# Fitting an antibody to a charged loop on STARD7

This site on human STARD7, a lipid transfer protein, posed a problem of mixed chemistry. A lysine-bearing loop lay beside strands and a helical stretch where acidic and hydrophobic side chains mingled. Burying a charge costs favorable interactions with water, so a binder covering such a surface has to offer something in return.

Target sequence: FQSSGVQHHPPEPKAQTEGNEDSEGKEQRWEMVMDKKHFKLWRRPITGTHLYQYRVFGTYTDVTPRQFFNVQLDTEYRKKWDALVIKLEVIERDVVSGSEVLHWVTHFPYPMYSRDYVYVRRYSVDQENNMMVLVSRAVEHPSVPESPEFVRVRSYESQMVIRPHKSFDENGFDYLLTYSDNPQTVFPRYCVSWMVSSGMPDFLEKLHMATLKAKN

Starting antibody Fv, heavy and light chains: VH: QVQLQESGPGLVKPSETLSLTCTVSGGSISRYYWTWIRQPPGKGLEWIGYILYEGETKYNPSLKSRATISVDTSKNQFSLKLSSVTAADTAVYYCARGGDRLSWDYFDSWGQGTLVTVSS VL: AIQMTQSPSSLSASVGDRVTITCRASQDIYDSLSWYQQKPGKAPKLLIYKASSLQSGVPSRFAGRGSGTDFTLTISSLQPEDFATYYCLQDNRYPWTFGQGTKVEIK

A model of the two together, with the target as the first chain:
């Protein structure tokens, strides 16, 4: 952030080696795969798999950070605007800590079977550092055993940081989303390409539109 | 359906500012990306930049910040200003609208185009 | 910026011929490619989006194929109204860039 002496371009993620090295210890690097109007998308291989971790840097100027934050937390509203959701329910909630355990069942593109997730999420508004944070991670929960009807996803992590341009209640913000998922299937090149060409962009577009509609 | 029409001077002197306006009819300027594209005579197409209806812009780096796109929602119009023009800026200028998918940029509606000549 | 290279730069063909135009990207653009037809003195017209999806109102003799770096536009039976210049556009990565164009002339 230092002005005159340092050449930094902040939107591009920096490589981190912790927990993402190949079997020979080489650092996996972020590759930009999409640069669209509202967002940039990067990915890097998850060591020991044919899967990727994804990172999105996005910007919206027509909704507030609080609206965007709240829409993502509202499970009943999510079921209304996200047609891929089969089931989304809170299994356990601790409002003091802000932790919740959710069961999420979602369609995947034909011919893949639907997947289900059991995950804990935490969220917070950090006034001092001027950001909102949402973090999710796959867990096991005794009340939600695996079902033969769905493919259980056991490795899922999501982190989003939202930074307002002005305030949490005025239009305009940036967000950084880091996402990894092991949907436990062999991914032909077509399926991996689908995530980049349609899956992530469609989700982000629907989330944006849902946030706009909630504002009204 | 949505119609776009470019307007502005057809002749601009070198070093001056080229200024064009696109008038949108048959629909609202809200909720879309609005784009300028140009085509030098006998040559291919070049993307100049876009504006979102609430004012966010993005430009082709090749224009080195000489381009400014703005929107006037009360008149249902958006505009292009291109400063410090040279003969290389002589082209047919098109305005265009992206499709109703905000994540993809394919241009489903175009204006008729207007030729701007840069000449002393 | 991603460079889009079209080939051939021009061709002549007879009515009824099958015509294929290629577009190559300098790096992977997945399926983020569209095709446009431009007749003399007119604005471009969208034919194909997302590599292979036919725009509403466009005749079925037009077909787009490809993904990654290599794409084709095929006209299965050339008609007199198909003489035009054809352009591809990539929208995978800012800045968005067009190919140089392919002029199709009817004999």
């Amino acid at each position: 952030f230092q002005s005159s002496g340092v050449q930094h371009h902040p939107p591009e993620p920096k490589a981190q080696t912790e927990g993402n090295e190949d079997s020979e210890g080489k650092e996996q690097r972020w590759e930009m795969v999409m640069d669209k109007k509202h967002f940039k998308l990067w990915r890097r291989p998850i060591t020991g798999t044919h899967l990727y971790q994804y990172r999105v840097f996005g910007t919206y100027t027509d909704v507030t950070p609080r609206q965007f934050f709240n829409v993502q937390l509202d499970t009943e509203y999510r079921k209304k605007w996200d047609a891929l959701v089969i089931k989304l329910e809170v299994i356990e909630r601790d409002v003091v800590s802000g932790s919740e355990v959710l069961h999420w069942v979602t369609h995947f593109p034909y011919p893949m079977y639907s997947r289900d997730y059991v995950y804990v999420r935490r969220y917070s508004v950090d006034q001092e550092n001027n950001m909102m944070v949402l973090v999710s991670r796959a867990v096991e929960h005794p009340s939600v055993p695996e079902s033969p009807e769905f493919v259980r996803v056991r490795s899922y992590e999501s982190q989003m940081v939202i930074r307002p341009h002005k305030s949490f209640d005025e239009n305009g913000f940036d967000y950084l989303l880091t996402y990894s998922d092991n949907p436990q299937t062999v991914f032909p090149r077509y399926c991996v390409s689908w995530m980049v060409s349609s899956g992530m962009p469609d989700f982000l577009e629907k989330l944006h539109m849902a946030t706009l509609k909630a504002k009204n | 359906q949505v119609q776009l029409q470019e307007s502005g001077p057809g002749l601009v002197k070198p070093s001056e500012t080229l200024s064009l306006t696109c008038t949108v009819s048959g629909g609202s300027i809200s909720r879309y990306y609005w784009t300028w594209i140009r085509q030098p005579p006998g040559k291919g197409l070049e993307w100049i930049g876009y504006i979102l209806y609430e004012g966010e812009t993005k430009y082709n780096p090749s224009l080195k910040s000489r381009a400014t796109i703005s929107v006037d929602t009360s008149k249902n119009q958006f505009s292009l200003k291109l400063s410090s023009v040279t003969a290389a800026d002589t082209a047919v200028y098109y305005c265009a609208r992206g499709g109703d998918r905000l994540s993809w940029d394919y241009f489903d509606s175009w204006g008729q185009g207007t030729l701007v000549t840069v000449s002393s | 910026a991603i460079q889009m290279t079209q080939s051939p730069s021009s061709l002549s063909a007879s009515v009824g011929d099958r015509v294929t135009i290629t577009c190559r990207a300098s790096q992977d653009i997945y399926d983020s490619l569209s095709w446009y037809q431009q007749k003399p003195g007119k604005a471009p017209k969208l034919l194909i989006y997302k590599a292979s999806s036919l725009q509403s109102g466009v005749p079925s003799r037009f077909a787009g194929r490809g993904s990654g770096t290599d794409f084709t536009l095929t006209i299965s039976s050339l008609q007199p109204e198909d003489f035009a210049t054809y352009y591809c556009l990539q929208d995978n990565r800012y800045p968005w860039t067009f190919g140089q164009g392919t002029k199709v002339e009817i004999k």

Residues are numbered sequentially along each chain, not by an antibody convention. Each step was compared with the baseline, the best design up to that point. The structures and binding effects, however plausible, were computed and not measured.

## Step 1: light D91W

Were the binder to take on light D91W, the predicted result would be a loss of binding. Light Asp91 had held target Lys36 through a salt bridge and a backbone hydrogen bond. The mutant could not be placed reliably on the target, so its contacts were unknown. Tryptophan is bulky and neutral, and plausibly deprived the lysine of both room and a countercharge. The starting design remained the baseline.

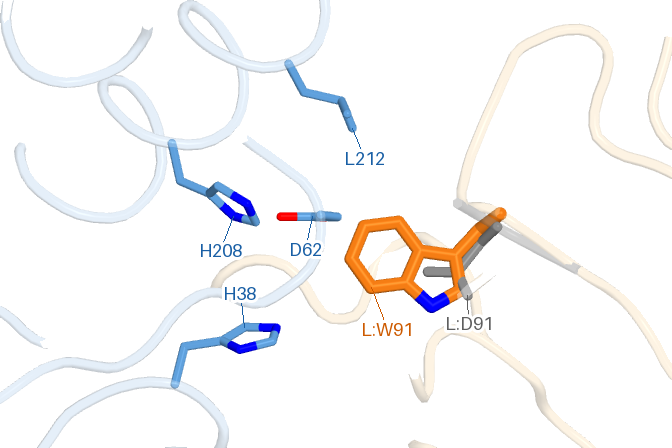
Light D91W, with the old binder laid onto the new pose, showing the old side chain in gray, the new in orange, and target His38, Asp62, His208 and Leu212 in blue. In every panel, a dashed line is a polar contact in that particular model; only those that persist from model to model count as bonds in the text.

## Step 2: heavy E54N

Heavy E54N registered essentially no predicted change from the baseline. Heavy Glu54 had hydrogen-bonded to target Thr61 while lying against the similarly charged Asp62. Asparagine kept the bond and removed the charge, but elsewhere heavy Asp105 lost its salt bridge to target Lys37, among other shifts. Gains and losses may have cancelled, and the mutation was not kept.

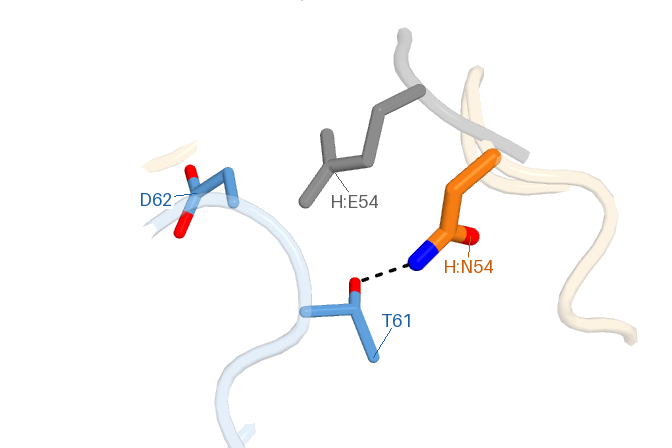
Heavy E54N with target Thr61 and Asp62.

## Step 3: heavy E54S

Under heavy E54S, predicted binding was better. Serine also preserved the hydrogen bond to target Thr61 without setting an acid beside Asp62, and this time the other contacts held. Since asparagine had been equally neutral, charge relief alone could not explain the gain, and serine's smaller size may have mattered. This became the baseline.

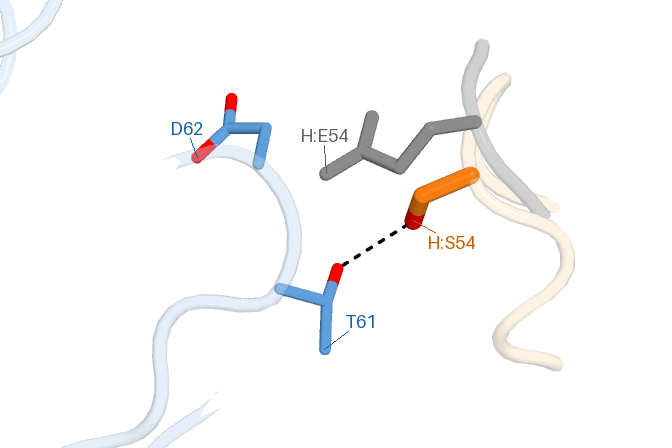
Heavy E54S with target Thr61 and Asp62.

## Step 4: heavy L102D / light D91Q

After heavy L102D / light D91Q, the antibody was expected to bind far more loosely. Heavy Leu102 had rested against target His38 and His208, while light Asp91 had paired with target Lys36. No trustworthy pose emerged. Putting a charge in a packing position and neutralizing a lysine's partner could each have been costly, but their shares could not be separated. Both mutations were dropped.

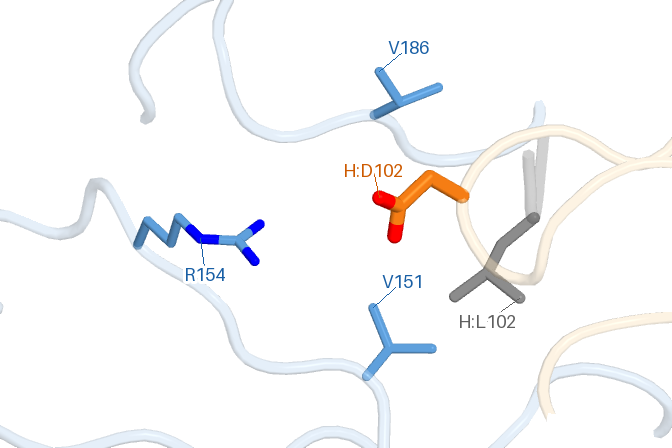
Heavy L102D, with the old binder laid onto the new pose, and target Val151, Arg154 and Val186.

## Step 5: heavy L52W / light R93L

Taking on heavy L52W / light R93L resulted in a predicted loss of binding. Heavy Trp52 retained leucine's contact with target His38 and added a hydrogen bond to Asp62. Light Leu93 lay against target Met32, Met34 and Asp35, but could not reproduce arginine's hydrogen bond to the Met32 backbone. That lost bond or the tryptophan's bulk may have outweighed the added packing. The baseline stood.

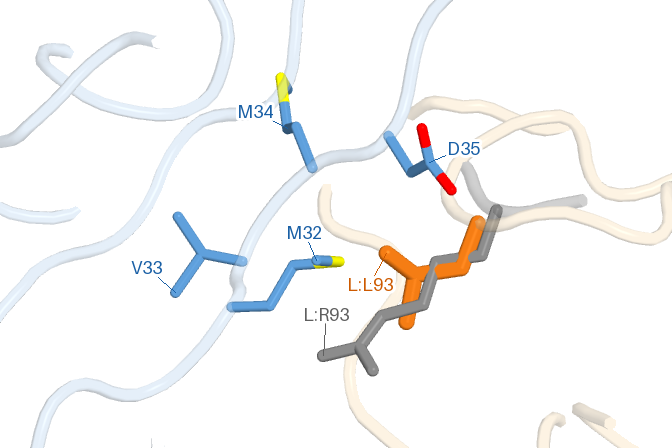
Light R93L with target Met32, Val33, Met34 and Asp35.

## Step 6: heavy L52Y / light Y30F

Heavy L52Y / light Y30F came out as a computed improvement on the baseline. Heavy Tyr52 exchanged leucine's packing against target His38 for a hydrogen bond to Asp62. Light Phe30 gave up contact with target Ser197 but stayed on Val33 and Val196, a nonpolar patch suited to a ring without a hydroxyl. Heavy Arg101 also gained a salt bridge to target Asp202. Neither mutation could be credited alone, and both were carried forward.

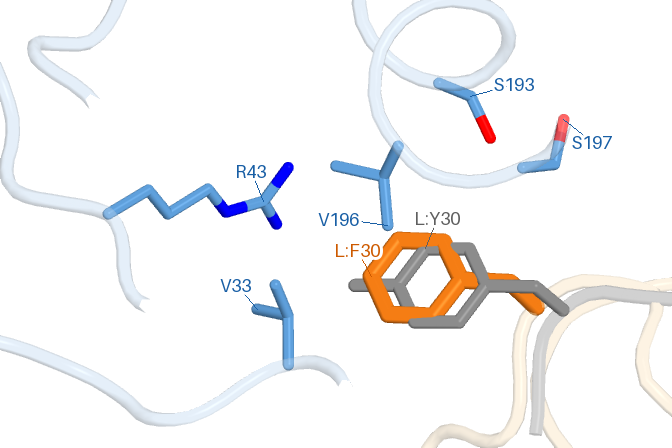
Light Y30F with target Val33, Arg43, Ser193, Val196 and Ser197.

## Step 7: heavy K58Y

Under heavy K58Y, modelled binding was worse. Heavy Lys58 had formed a salt bridge with target Asp35, whereas tyrosine found no lasting partner. Contacts gained elsewhere apparently did not compensate, suggesting that this position benefited from a positive charge. Lysine stayed.

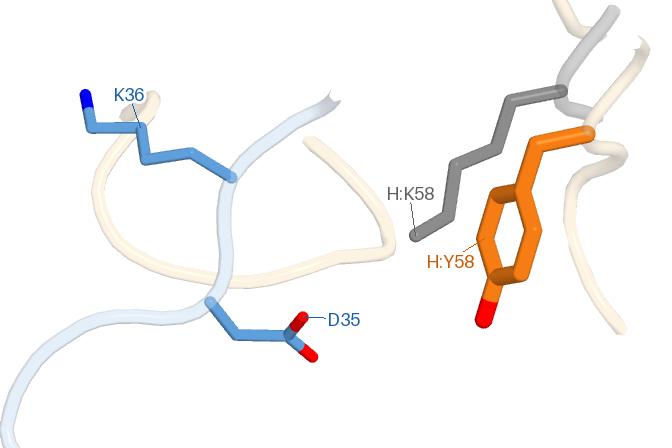
Heavy K58Y with target Asp35 and Lys36.

## Step 8: light F30Y/R93G

After light F30Y/R93G, the antibody was predicted to bind much more loosely. Light Phe30 had covered target Val33 and Val196, and light Arg93 had lain along target Met32 and Asp35, bonding to the Met32 backbone. The new pose was too uncertain to interpret. Earlier baselines had accommodated light Tyr30, so suspicion fell mainly on glycine, which removes a side chain and loosens the backbone, although it was not tested alone. Neither mutation was kept.

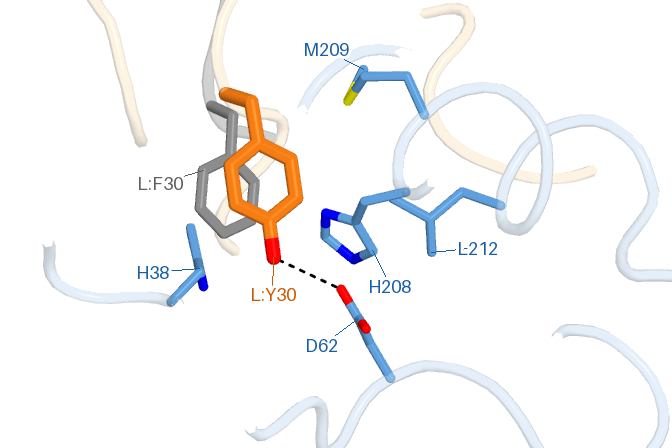
Light F30Y, with the old binder laid onto the new pose, and target His38, Asp62, His208, Met209 and Leu212.

## Step 9: heavy R101K

Taking on heavy R101K left predicted binding about the same. Heavy Arg101 had made salt bridges to target Asp202 and Glu205, while lysine only grazed target Lys37 and Glu205. New contacts, including heavy Arg31 against target Leu212, may have compensated, or those bridges may have been worth little. The baseline retained arginine.

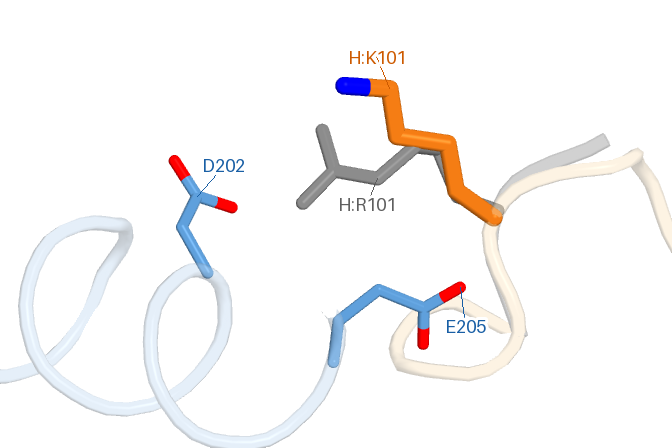
Heavy R101K with target Asp202 and Glu205.

## Step 10: heavy K58R

Heavy K58R registered a predicted improvement on the baseline. Arginine preserved the salt bridge to target Asp35 and added a hydrogen bond to the Lys36 backbone. Its broad guanidinium group can serve several acceptors at once, which plausibly outweighed its closeness to positive target Lys40 and the loss of light Arg93's hydrogen bond to target Met32. The mutation joined the baseline.

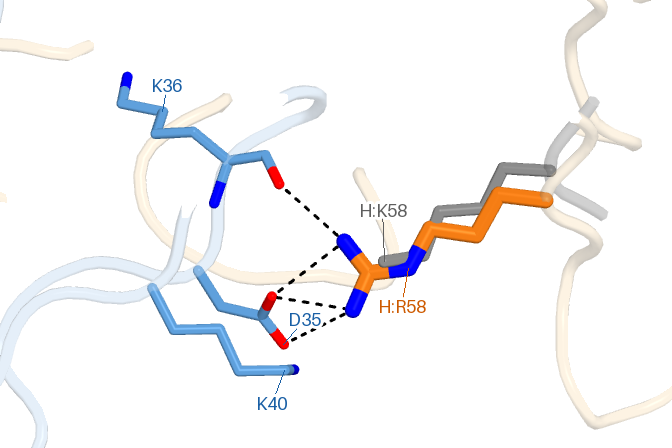
Heavy K58R with target Asp35, Lys36 and Lys40.

## Step 11: heavy G98E / light D31T

Under heavy G98E / light D31T, computed binding was far better. Heavy Gly98 had made no persistent contact, whereas glutamate reached target Lys37 and formed a salt bridge alongside that of heavy Asp105. Light residue 31 only brushed target Ser197 before and after. Elsewhere, heavy Glu56 gained a hydrogen bond to target Thr61. The new charge pair was the most evident explanation, although removing the light chain's acid could also have helped. Both mutations were carried forward.

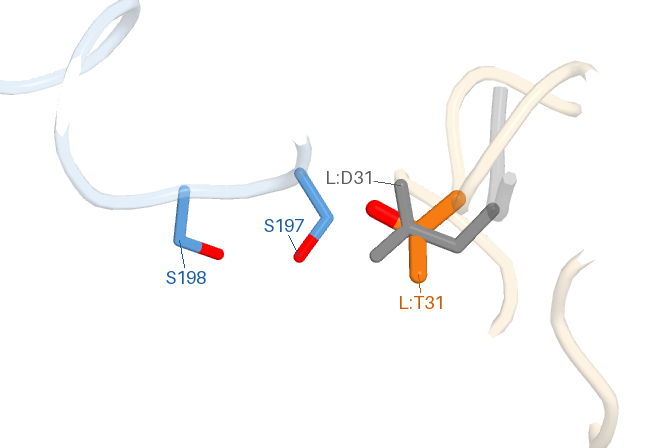
Light D31T with target Ser197 and Ser198.

## Step 12: heavy Y52H/D105Q

After heavy Y52H/D105Q, the antibody was expected to bind much as before. Heavy His52 scarcely reached target Asp62, to which tyrosine had hydrogen-bonded. Heavy Gln105 lay against target Lys37 without aspartate's salt bridge. These losses did not explain the even outcome, though heavy Glu98 may have given the lysine enough countercharge. The baseline was unchanged.

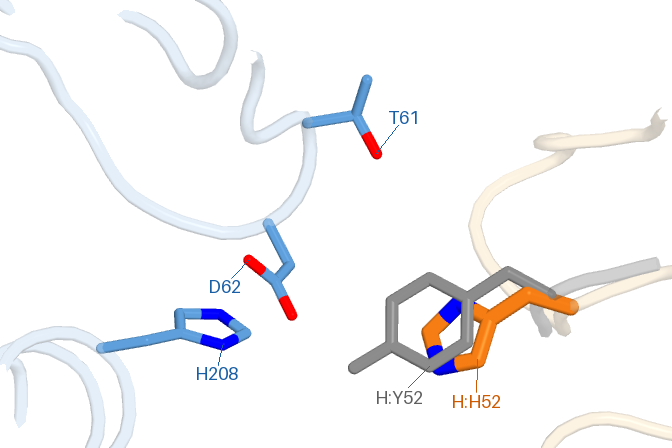
Heavy Y52H with target Thr61, Asp62 and His208.

## Step 13: heavy R31F/E98W

Taking on heavy R31F/E98W brought a large predicted loss of binding. Heavy Phe31 rested on target Leu212, as arginine had. Heavy Trp98 still touched target Lys37, but replaced a salt bridge with neutral bulk, while heavy Glu56 and Arg58 lost hydrogen bonds to the target. Position 98 was thus the likelier cause, though the pairing left that unproven. Both mutations were discarded.

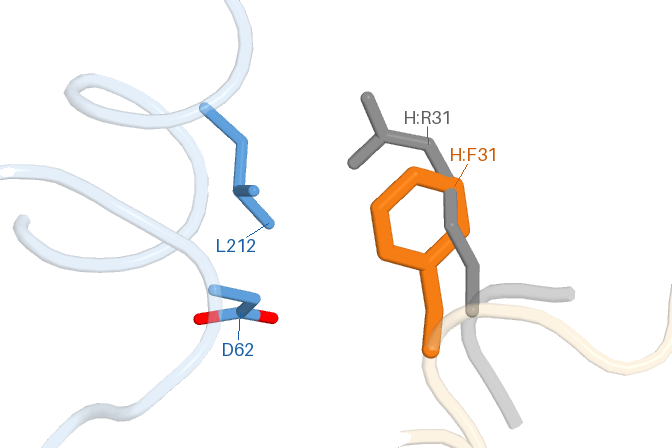
Heavy R31F with target Asp62 and Leu212.

## Step 14: heavy Y53N

Heavy Y53N came out about level with the baseline in predicted binding. Heavy Tyr53 had by then only skimmed target Asp62, and asparagine made no stable contact, so there was probably little to lose. Tyrosine was retained.

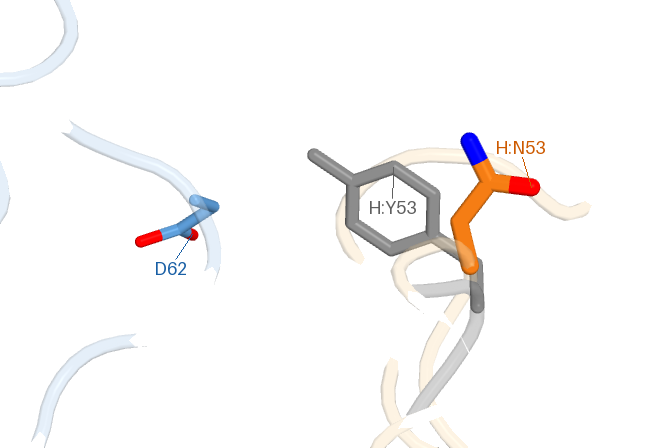
Heavy Y53N with target Asp62.

## The resulting design

The best design overall was the baseline set in step 11, carrying heavy L52Y/E54S/K58R/G98E and light Y30F/D31T. It was predicted to bind far better than the start, with a confidently modelled interface.

Final sequence: VH: QVQLQESGPGLVKPSETLSLTCTVSGGSISRYYWTWIRQPPGKGLEWIGYIYYSGETRYNPSLKSRATISVDTSKNQFSLKLSSVTAADTAVYYCAREGDRLSWDYFDSWGQGTLVTVSS VL: AIQMTQSPSSLSASVGDRVTITCRASQDIFTSLSWYQQKPGKAPKLLIYKASSLQSGVPSRFAGRGSGTDFTLTISSLQPEDFATYYCLQDNRYPWTFGQGTKVEIK

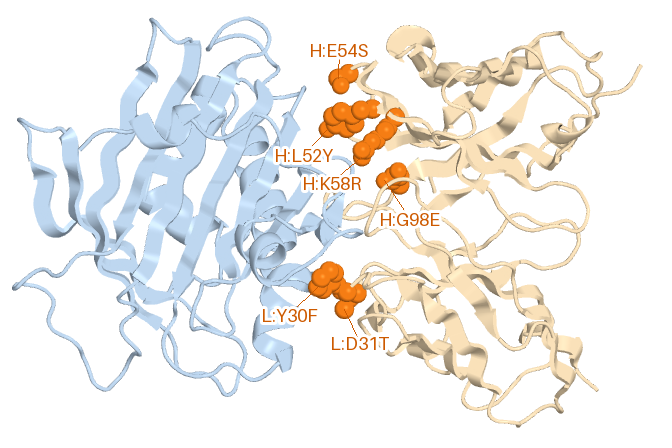
The whole final complex, with the target in pale blue, the binder in pale orange and the side chains that differ from the start as orange spheres.

## What this target wanted from a binder

The predictions favored matching charges around the target's lysine-bearing loop: aspartate at light 91 for target Lys36, glutamate at heavy 98 for Lys37, and a cation at heavy 58 for Asp35, with arginine ahead of lysine. Heavy Tyr33 and Tyr50 and light Trp96 supplied aromatic packing around that loop, while light Asn92 and Tyr94 bonded backbone to backbone with target Asp35.

Beyond that core, they favored small, neutral serine at heavy 54 near target Thr61 and Asp62. On the weaker evidence of paired mutations, they also favored tyrosine at heavy 52, leucine at heavy 102, phenylalanine at light 30 and arginine at light 93. Heavy 53, 101 and 105 tolerated the replacements tried, so a visible salt bridge was not always an important one.

The changes to avoid, on these predictions, were those that left a neutral side chain, particularly a bulky aromatic one, in place of the charged partners at light 91, heavy 58 and probably heavy 98.